An arginine projects from a helix of bacterial Protein C10, the target, into a site that mixes charged and hydrophobic side chains. The binder is a nanobody, numbered sequentially rather than by an antibody scheme. All structures, and all judgments of whether a substitution strengthens, weakens or maintains binding, are computed rather than measured.

Target sequence: MSHSTNYRTTLITVAANCTAPLSAPPAKPGTVARMQYEMLLARPCELTSDELLRAVERARKGADAAARLFDKPQACLRASPLVKQYGFGLHHDAEARVALVPVECDDYARLLADPDVRKRPGMRSSRN

Starting nanobody: EVQLVESGGRLVRTGGSLRLSCAASGLTSPYGIDSWFRQAPGKEREVVADITGRGTYTWHADFVKGRFTISRDNAKNTVYLQMNSLKPEDTAVYYCARADLEYYVRESHWGQGTQVTVSS

Predicted complex (target, then binder):
Amino acid sequence: MSHSTNYRTTLITVAANCTAPLSAPPAKPGTVARMQYEMLLARPCELTSDELLRAVERARKGADAAARLFDKPQACLRASPLVKQYGFGLHHDAEARVALVPVECDDYARLLADPDVRKRPGMRSSRN
Amino acid sequence: EVQLVESGGRLVRTGGSLRLSCAASGLTSPYGIDSWFRQAPGKEREVVADITGRGTYTWHADFVKGRFTISRDNAKNTVYLQMNSLKPEDTAVYYCARADLEYYVRESHWGQGTQVTVSS
Repeated sequence: MSHSTNYRTTLITVAANCTAPLSAPPAKPGTVARMQYEMLLARPCELTSDELLRAVERARKGADAAARLFDKPQACLRASPLVKQYGFGLHHDAEARVALVPVECDDYARLLADPDVRKRPGMRSSRN
Repeated sequence: EVQLVESGGRLVRTGGSLRLSCAASGLTSPYGIDSWFRQAPGKEREVVADITGRGTYTWHADFVKGRFTISRDNAKNTVYLQMNSLKPEDTAVYYCARADLEYYVRESHWGQGTQVTVSS
């Protein structure tokens, strides 16, 4: 895989300018945000970032598009609406497998305080 | 093939209660998210509540928090929505949905919907 988005032993934290004081599920079915939320909630610590992005691409554009997804660089999960808007951190374990971590949960605070876990902030909204 | 069948929708008065059921058959994965969505006439379909397949984690939309409760009976592969303190704005077709995650492949399944009508 020539253009991996994976992190290891890393918490992607909620973006500094995120307006959500608590986590909230994305509401609209079939959106990128909703699909990422569903997949990570259903199978925590089972999908890498690359696998998640490919699974969403497959669901939205089909298997052929998913197979070619990483022929070009892709934005990592720091760009995910989950960290930017919905109040979910994204923890990547030592095997790069991803879990949702609601910002209000004790696990978020524990991971944030853990010196062995790298912190990477969710990306802020881009400028116009 | 996964099939979801809703039941329990009917006409009820404001302040009344109703329990919706969603029976699932043909599930091949123990992992998934079950949800209730609703769609009022002329509006987009919106999530009402989510529950994990083991029932360990639930979310409810703010507009139903404290009034509706999602639950699951794993032995029956059935998801419920207990609806209390119903309001006219709760009038909608209610759909159950399941997002199965078989490794890299997400499959989405929807029921046919059940009508809930709340009169004043």

That arginine, Arg34, meets the binder's Ser35 and Asp50, while CDR3 lies against target Met35, Glu38, Met39 and Arg43. Each design is made from and compared with the incumbent, the best sequence so far, initially the starting nanobody.

## Design 1: D50V

With D50V in CDR2, predicted affinity is far lower. Binder Asp50 forms a salt bridge with target Arg34 and a hydrogen bond to Tyr37. Valine's side chain can do neither, which probably explains the loss, although the variant cannot be placed reliably.

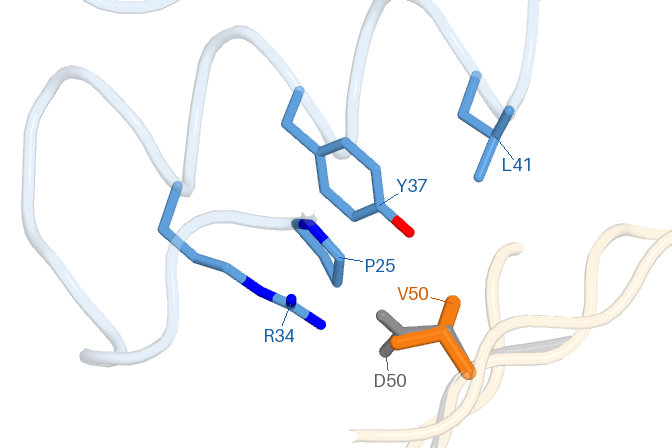
D50V is overlaid on the incumbent's pose near Arg34 and Tyr37, with the old side chain gray, the new one orange and target residues blue. The close-ups each come from a single predicted structure, whose polar contacts are dashed; some don't hold up in repeat predictions, and the text doesn't count them.

## Design 2: Y31W+D50N+Y104F+V105I

Y31W+D50N+Y104F+V105I, spanning all three CDRs, ranks far worse. Asparagine lacks the charge that pairs with target Arg34, while the other substitutions alter residues touching Arg43, Glu51 and Arg58. The lost charge is a plausible cause, but the pose is uncertain and the effects are not separable.

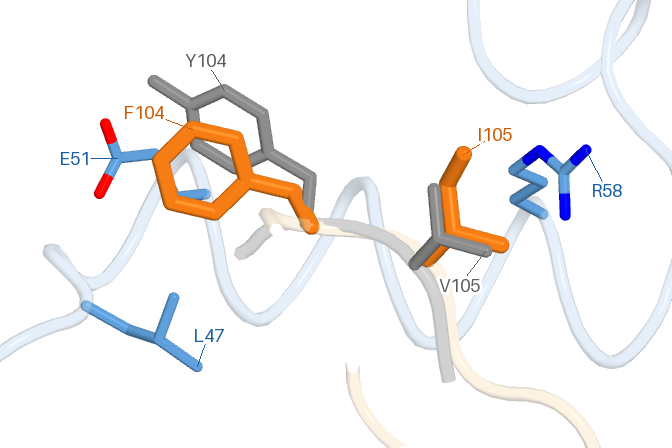
Y104F and V105I appear with target Leu47, Glu51 and Arg58.

## Design 3: Y31W

Y31W alone, in CDR1, leaves predicted affinity about the same and is not kept. Tryptophan rests against target Arg43 as tyrosine does, so either ring appears to serve. Y31W is therefore unlikely to explain design 2 by itself.

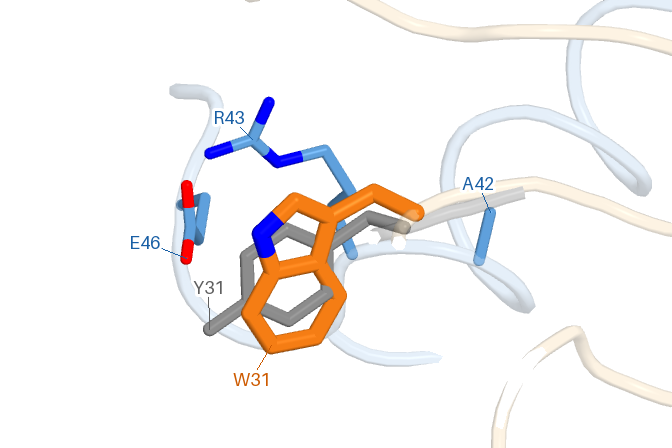
Y31W is shown beside target Ala42, Arg43 and Glu46.

## Design 4: S35V+Y57E+W59Y+R106K

By the model, S35V+Y57E+W59Y+R106K is far less likely to bind. Valine removes the hydroxyl that bonds to target Arg34, and glutamate puts a charge where a ring covered Leu41. The binder residues meeting Pro25 and Glu38 also change. No dependable complex emerges, and any of these could contribute.

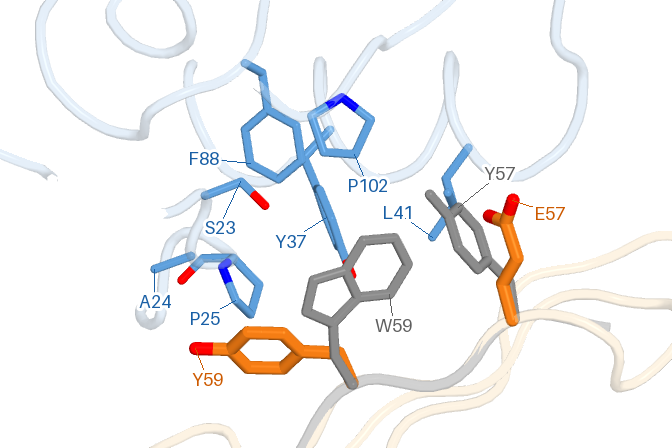
W59Y and Y57E are superimposed on the incumbent's pose near target Pro25, Tyr37 and Leu41.

## Design 5: I33K+W59L+A99Y+L101E

Predicted affinity falls sharply with I33K+W59L+A99Y+L101E. In the incumbent, Ile33 touches target Glu38, Leu41 and Ala42, and Leu101 lies against Met39 and Arg43. Charges may suit these packing positions poorly, while tyrosine could crowd Glu38 and leucine cover less of Pro25. Without a trustworthy pose, these remain inferences.

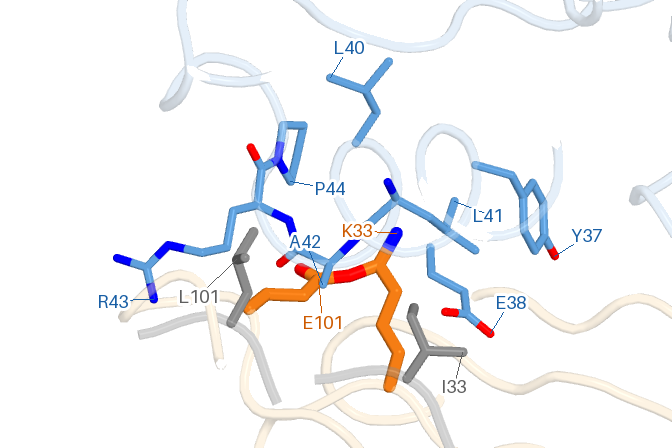
I33K and L101E are laid onto the incumbent's pose beside target Glu38, Leu41, Ala42 and Arg43.

## Design 6: D50W

D50W ranks far below the incumbent. Its placement is unresolved, but tryptophan cannot replace the salt bridge to target Arg34. Large and small replacements both fare badly, which points to the missing carboxylate more than to size.

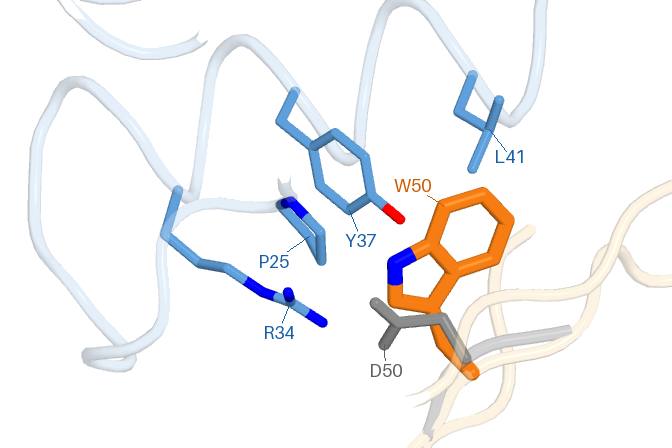
D50W is overlaid on the incumbent's pose among target Pro25, Arg34, Tyr37 and Leu41.

## Design 7: A99H+Y103Q+V105D+R106K

The CDR3 combination A99H+Y103Q+V105D+R106K has lower predicted affinity. Histidine adds bulk beside target Glu38, aspartate replaces a nonpolar contact with Arg58, and lysine shortens the side chain reaching Met35, Met39 and Glu38. Binder Tyr103 only grazes the target. The model settles on no clear pose, leaving the cause open.

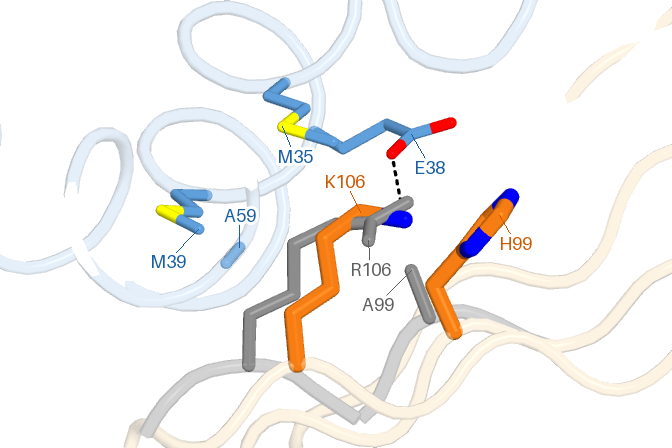
R106K and A99H appear with target Met35, Glu38, Met39 and Ala59.

## Design 8: G32R

G32R in CDR1 has higher predicted affinity and becomes the incumbent. Glycine and arginine alike merely brush target Ala42, so the contacts do not explain the gain. Replacing a flexible glycine might steady the loop.

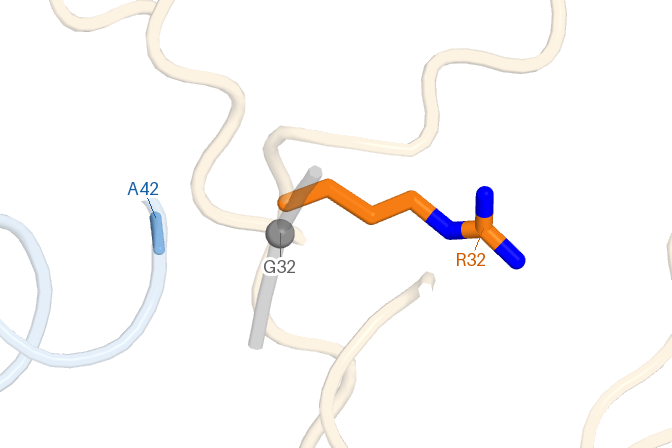
G32R is shown next to target Ala42.

## Design 9: D50M

D50M makes binding far less likely, by the model. Methionine is flexible but uncharged, and cannot reproduce aspartate's polar bonds to target Arg34 and Tyr37. No reliable pose results, suggesting that an adaptable shape does not compensate.

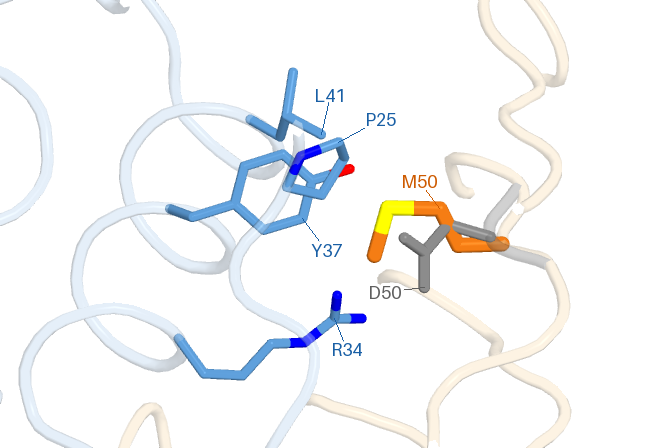
D50M is superimposed on the incumbent's pose near target Arg34 and Tyr37.

## Design 10: D50F

For D50F, predicted affinity is much lower. A phenyl ring could in principle stack with target Tyr37 or Arg34, but the model finds no convincing arrangement. Loss of the carboxylate is again the common factor.

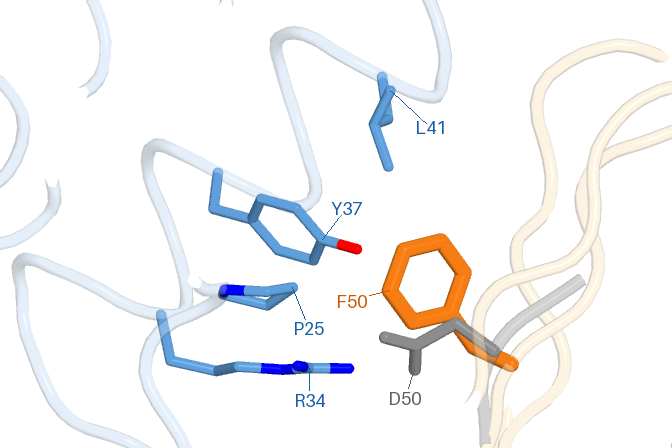
D50F is laid onto the incumbent's pose beside target Arg34, Tyr37 and Leu41.

## Design 11: Y31R+T52R+Y103G+Y104F

Y31R+T52R+Y103G+Y104F ranks far worse. In this incumbent, Tyr104 touches target Leu47 and hydrogen-bonds to Glu51, and phenylalanine lacks its hydroxyl. The arginines bring positive charge near target Arg43 and Leu41, while glycine may loosen CDR3. The geometry is uncertain, and no single substitution can be blamed.

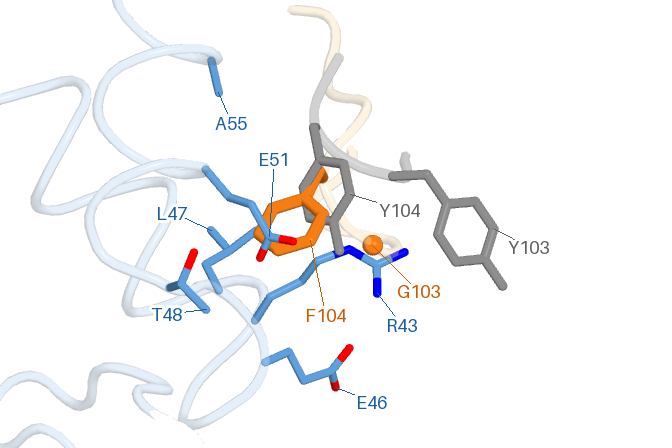
Y104F and Y103G are overlaid on the incumbent's pose near target Arg43, Leu47 and Glu51.

## Design 12: V105D

V105D in CDR3 lowers predicted affinity. Aspartate keeps valine's contact with target Arg58 and adds a salt bridge, but the backbone hydrogen bond between binder Val47 and target Ala27 disappears. The new ion pair may not repay the cost of stripping water from its charges.

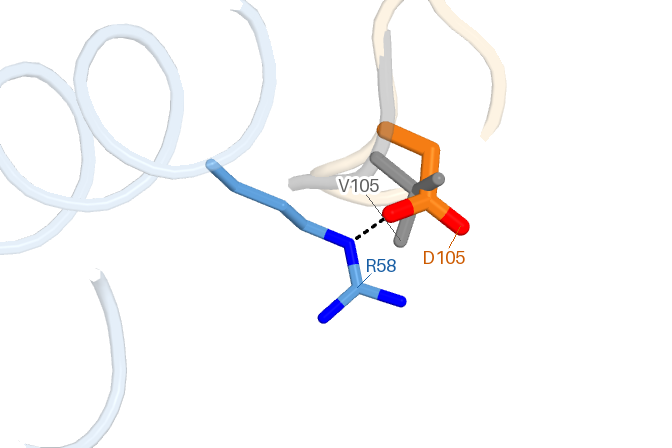
V105D is shown with target Arg58.

## Design 13: S35T

S35T in CDR1 ranks worse. Threonine preserves serine's hydrogen bond to target Arg34, while binder Val47 again loses its backbone bond to Ala27. The added methyl group may shift the fit, consistent with the poor showing of design 4, which carries branched valine here.

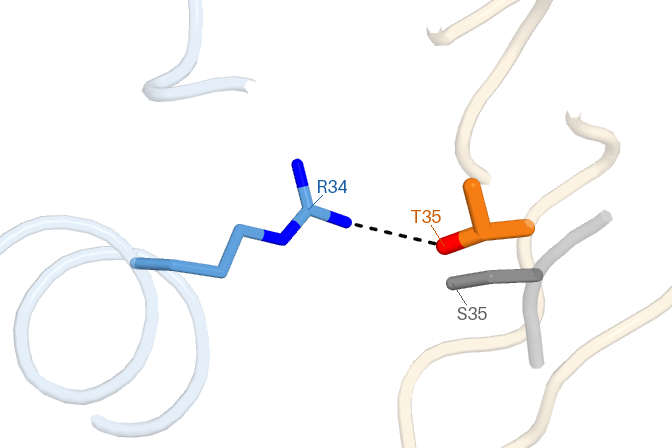
S35T appears beside target Arg34.

## Design 14: T52Q

With T52Q in CDR2, predicted affinity is far higher, and the substitution joins G32R in the incumbent. Threonine scarcely reaches target Leu41, whereas the longer glutamine hydrogen-bonds to its backbone, a likely source of the gain.

Meanwhile, binder Ile33 loses its contact with Ala42, Glu44 its salt bridge with Lys28, and Val47 its bond to Ala27. That last bond thus seems dispensable, and may not explain designs 12 and 13.

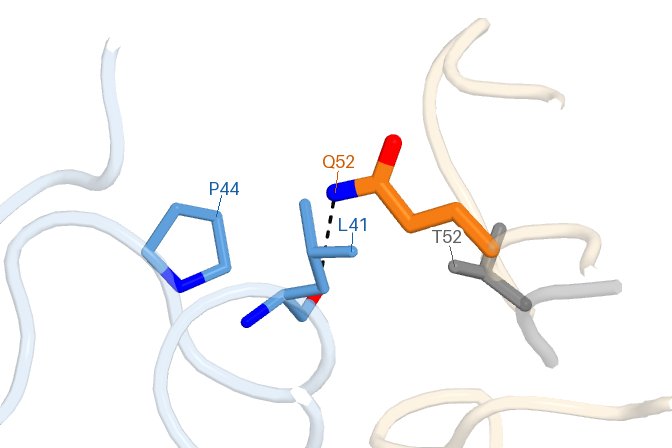
T52Q is shown with target Leu41 and Pro44.

## Design 15: Q52T+L101F+V105G+R106S

Q52T+L101F+V105G+R106S is far less likely to bind, according to the model. Restoring threonine removes the bond to target Leu41, which design 14 suggests is costly. Binder Phe101 still touches Met39 but lacks leucine's backbone hydrogen bond to Arg43. Gly105 gives up the Arg58 contact, and Ser106 loses both the Glu38 salt bridge and the packing against Met35.

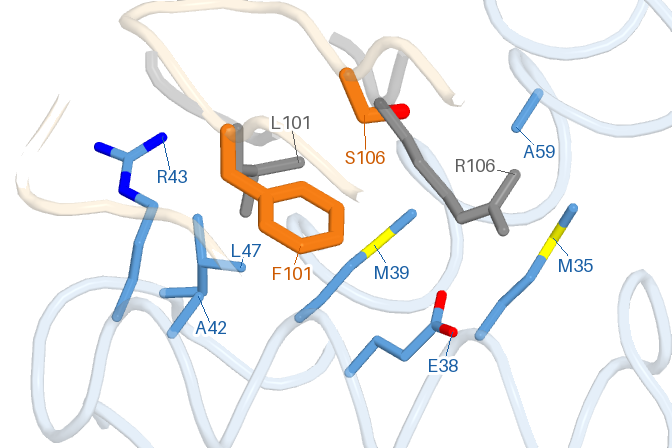
L101F and R106S appear among target Met35, Glu38, Met39 and Arg43.

## Design 16: Y31R+Y103N+Y104G+R106Y

Y31R+Y103N+Y104G+R106Y ranks better and is carried forward. Binder Arg31 gains a salt bridge with target Glu46, despite lying against the like-charged Arg43. Tyr106 covers target Met35, Met39 and Ala59 and replaces the Glu38 salt bridge with a hydrogen bond, chemistry suited to a nonpolar patch with an acidic edge.

Position 103 makes no lasting contact before or after. Gly104 surrenders tyrosine's hydrogen bonds to target Arg43 and Glu46, while binder Leu101 leaves Ala42 and takes over the Leu47 contact. The gain belongs to the combination.

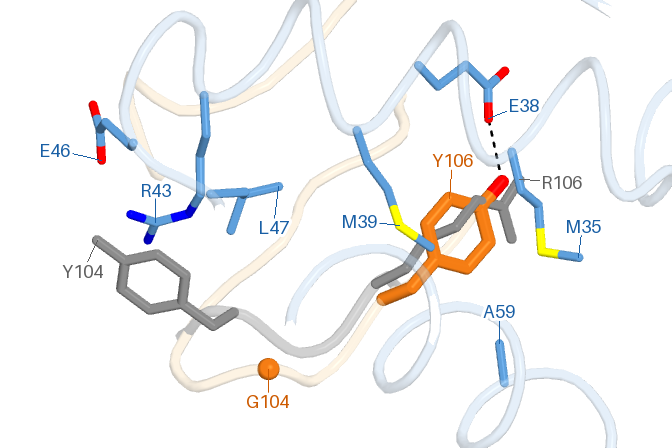
R106Y and Y104G are shown with target Met35, Glu38, Met39, Leu47 and Ala59.

## The best design

Design 16 is the best overall and ranks far above the start, carrying Y31R+G32R+T52Q+Y103N+Y104G+R106Y. Its interface is predicted with confidence.

Final sequence: EVQLVESGGRLVRTGGSLRLSCAASGLTSPRRIDSWFRQAPGKEREVVADIQGRGTYTWHADFVKGRFTISRDNAKNTVYLQMNSLKPEDTAVYYCARADLENGVYESHWGQGTQVTVSS

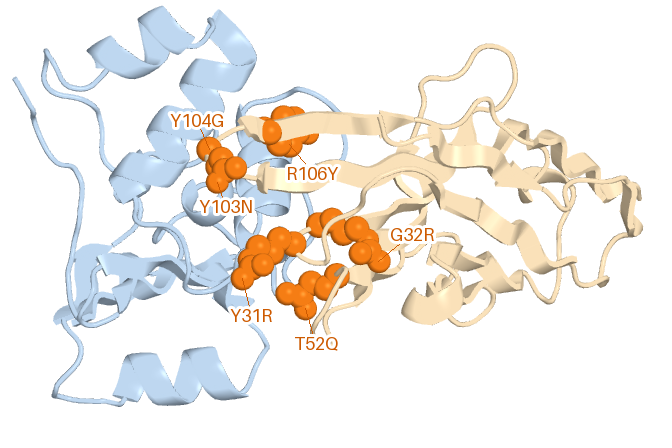
The final complex shows the target in pale blue and the binder in pale orange, with side chains that differ from the start as orange spheres.

## What the target wants

The predictions favor Asp50 facing target Arg34 and Tyr37, supported by a small Ser35, and Gln52 reaching the backbone of Leu41. Around these, the best design keeps hydrophobic or aromatic side chains at binder positions 33, 57, 59 and 101, although none is tested alone. Arg32 is favored for unclear reasons, and Arg31 and Tyr106 are favored as part of a combination.

The predictions argue against hydrophobic replacements for Asp50, branching at position 35, and aspartate in place of Val105, even though it forms a salt bridge with target Arg58.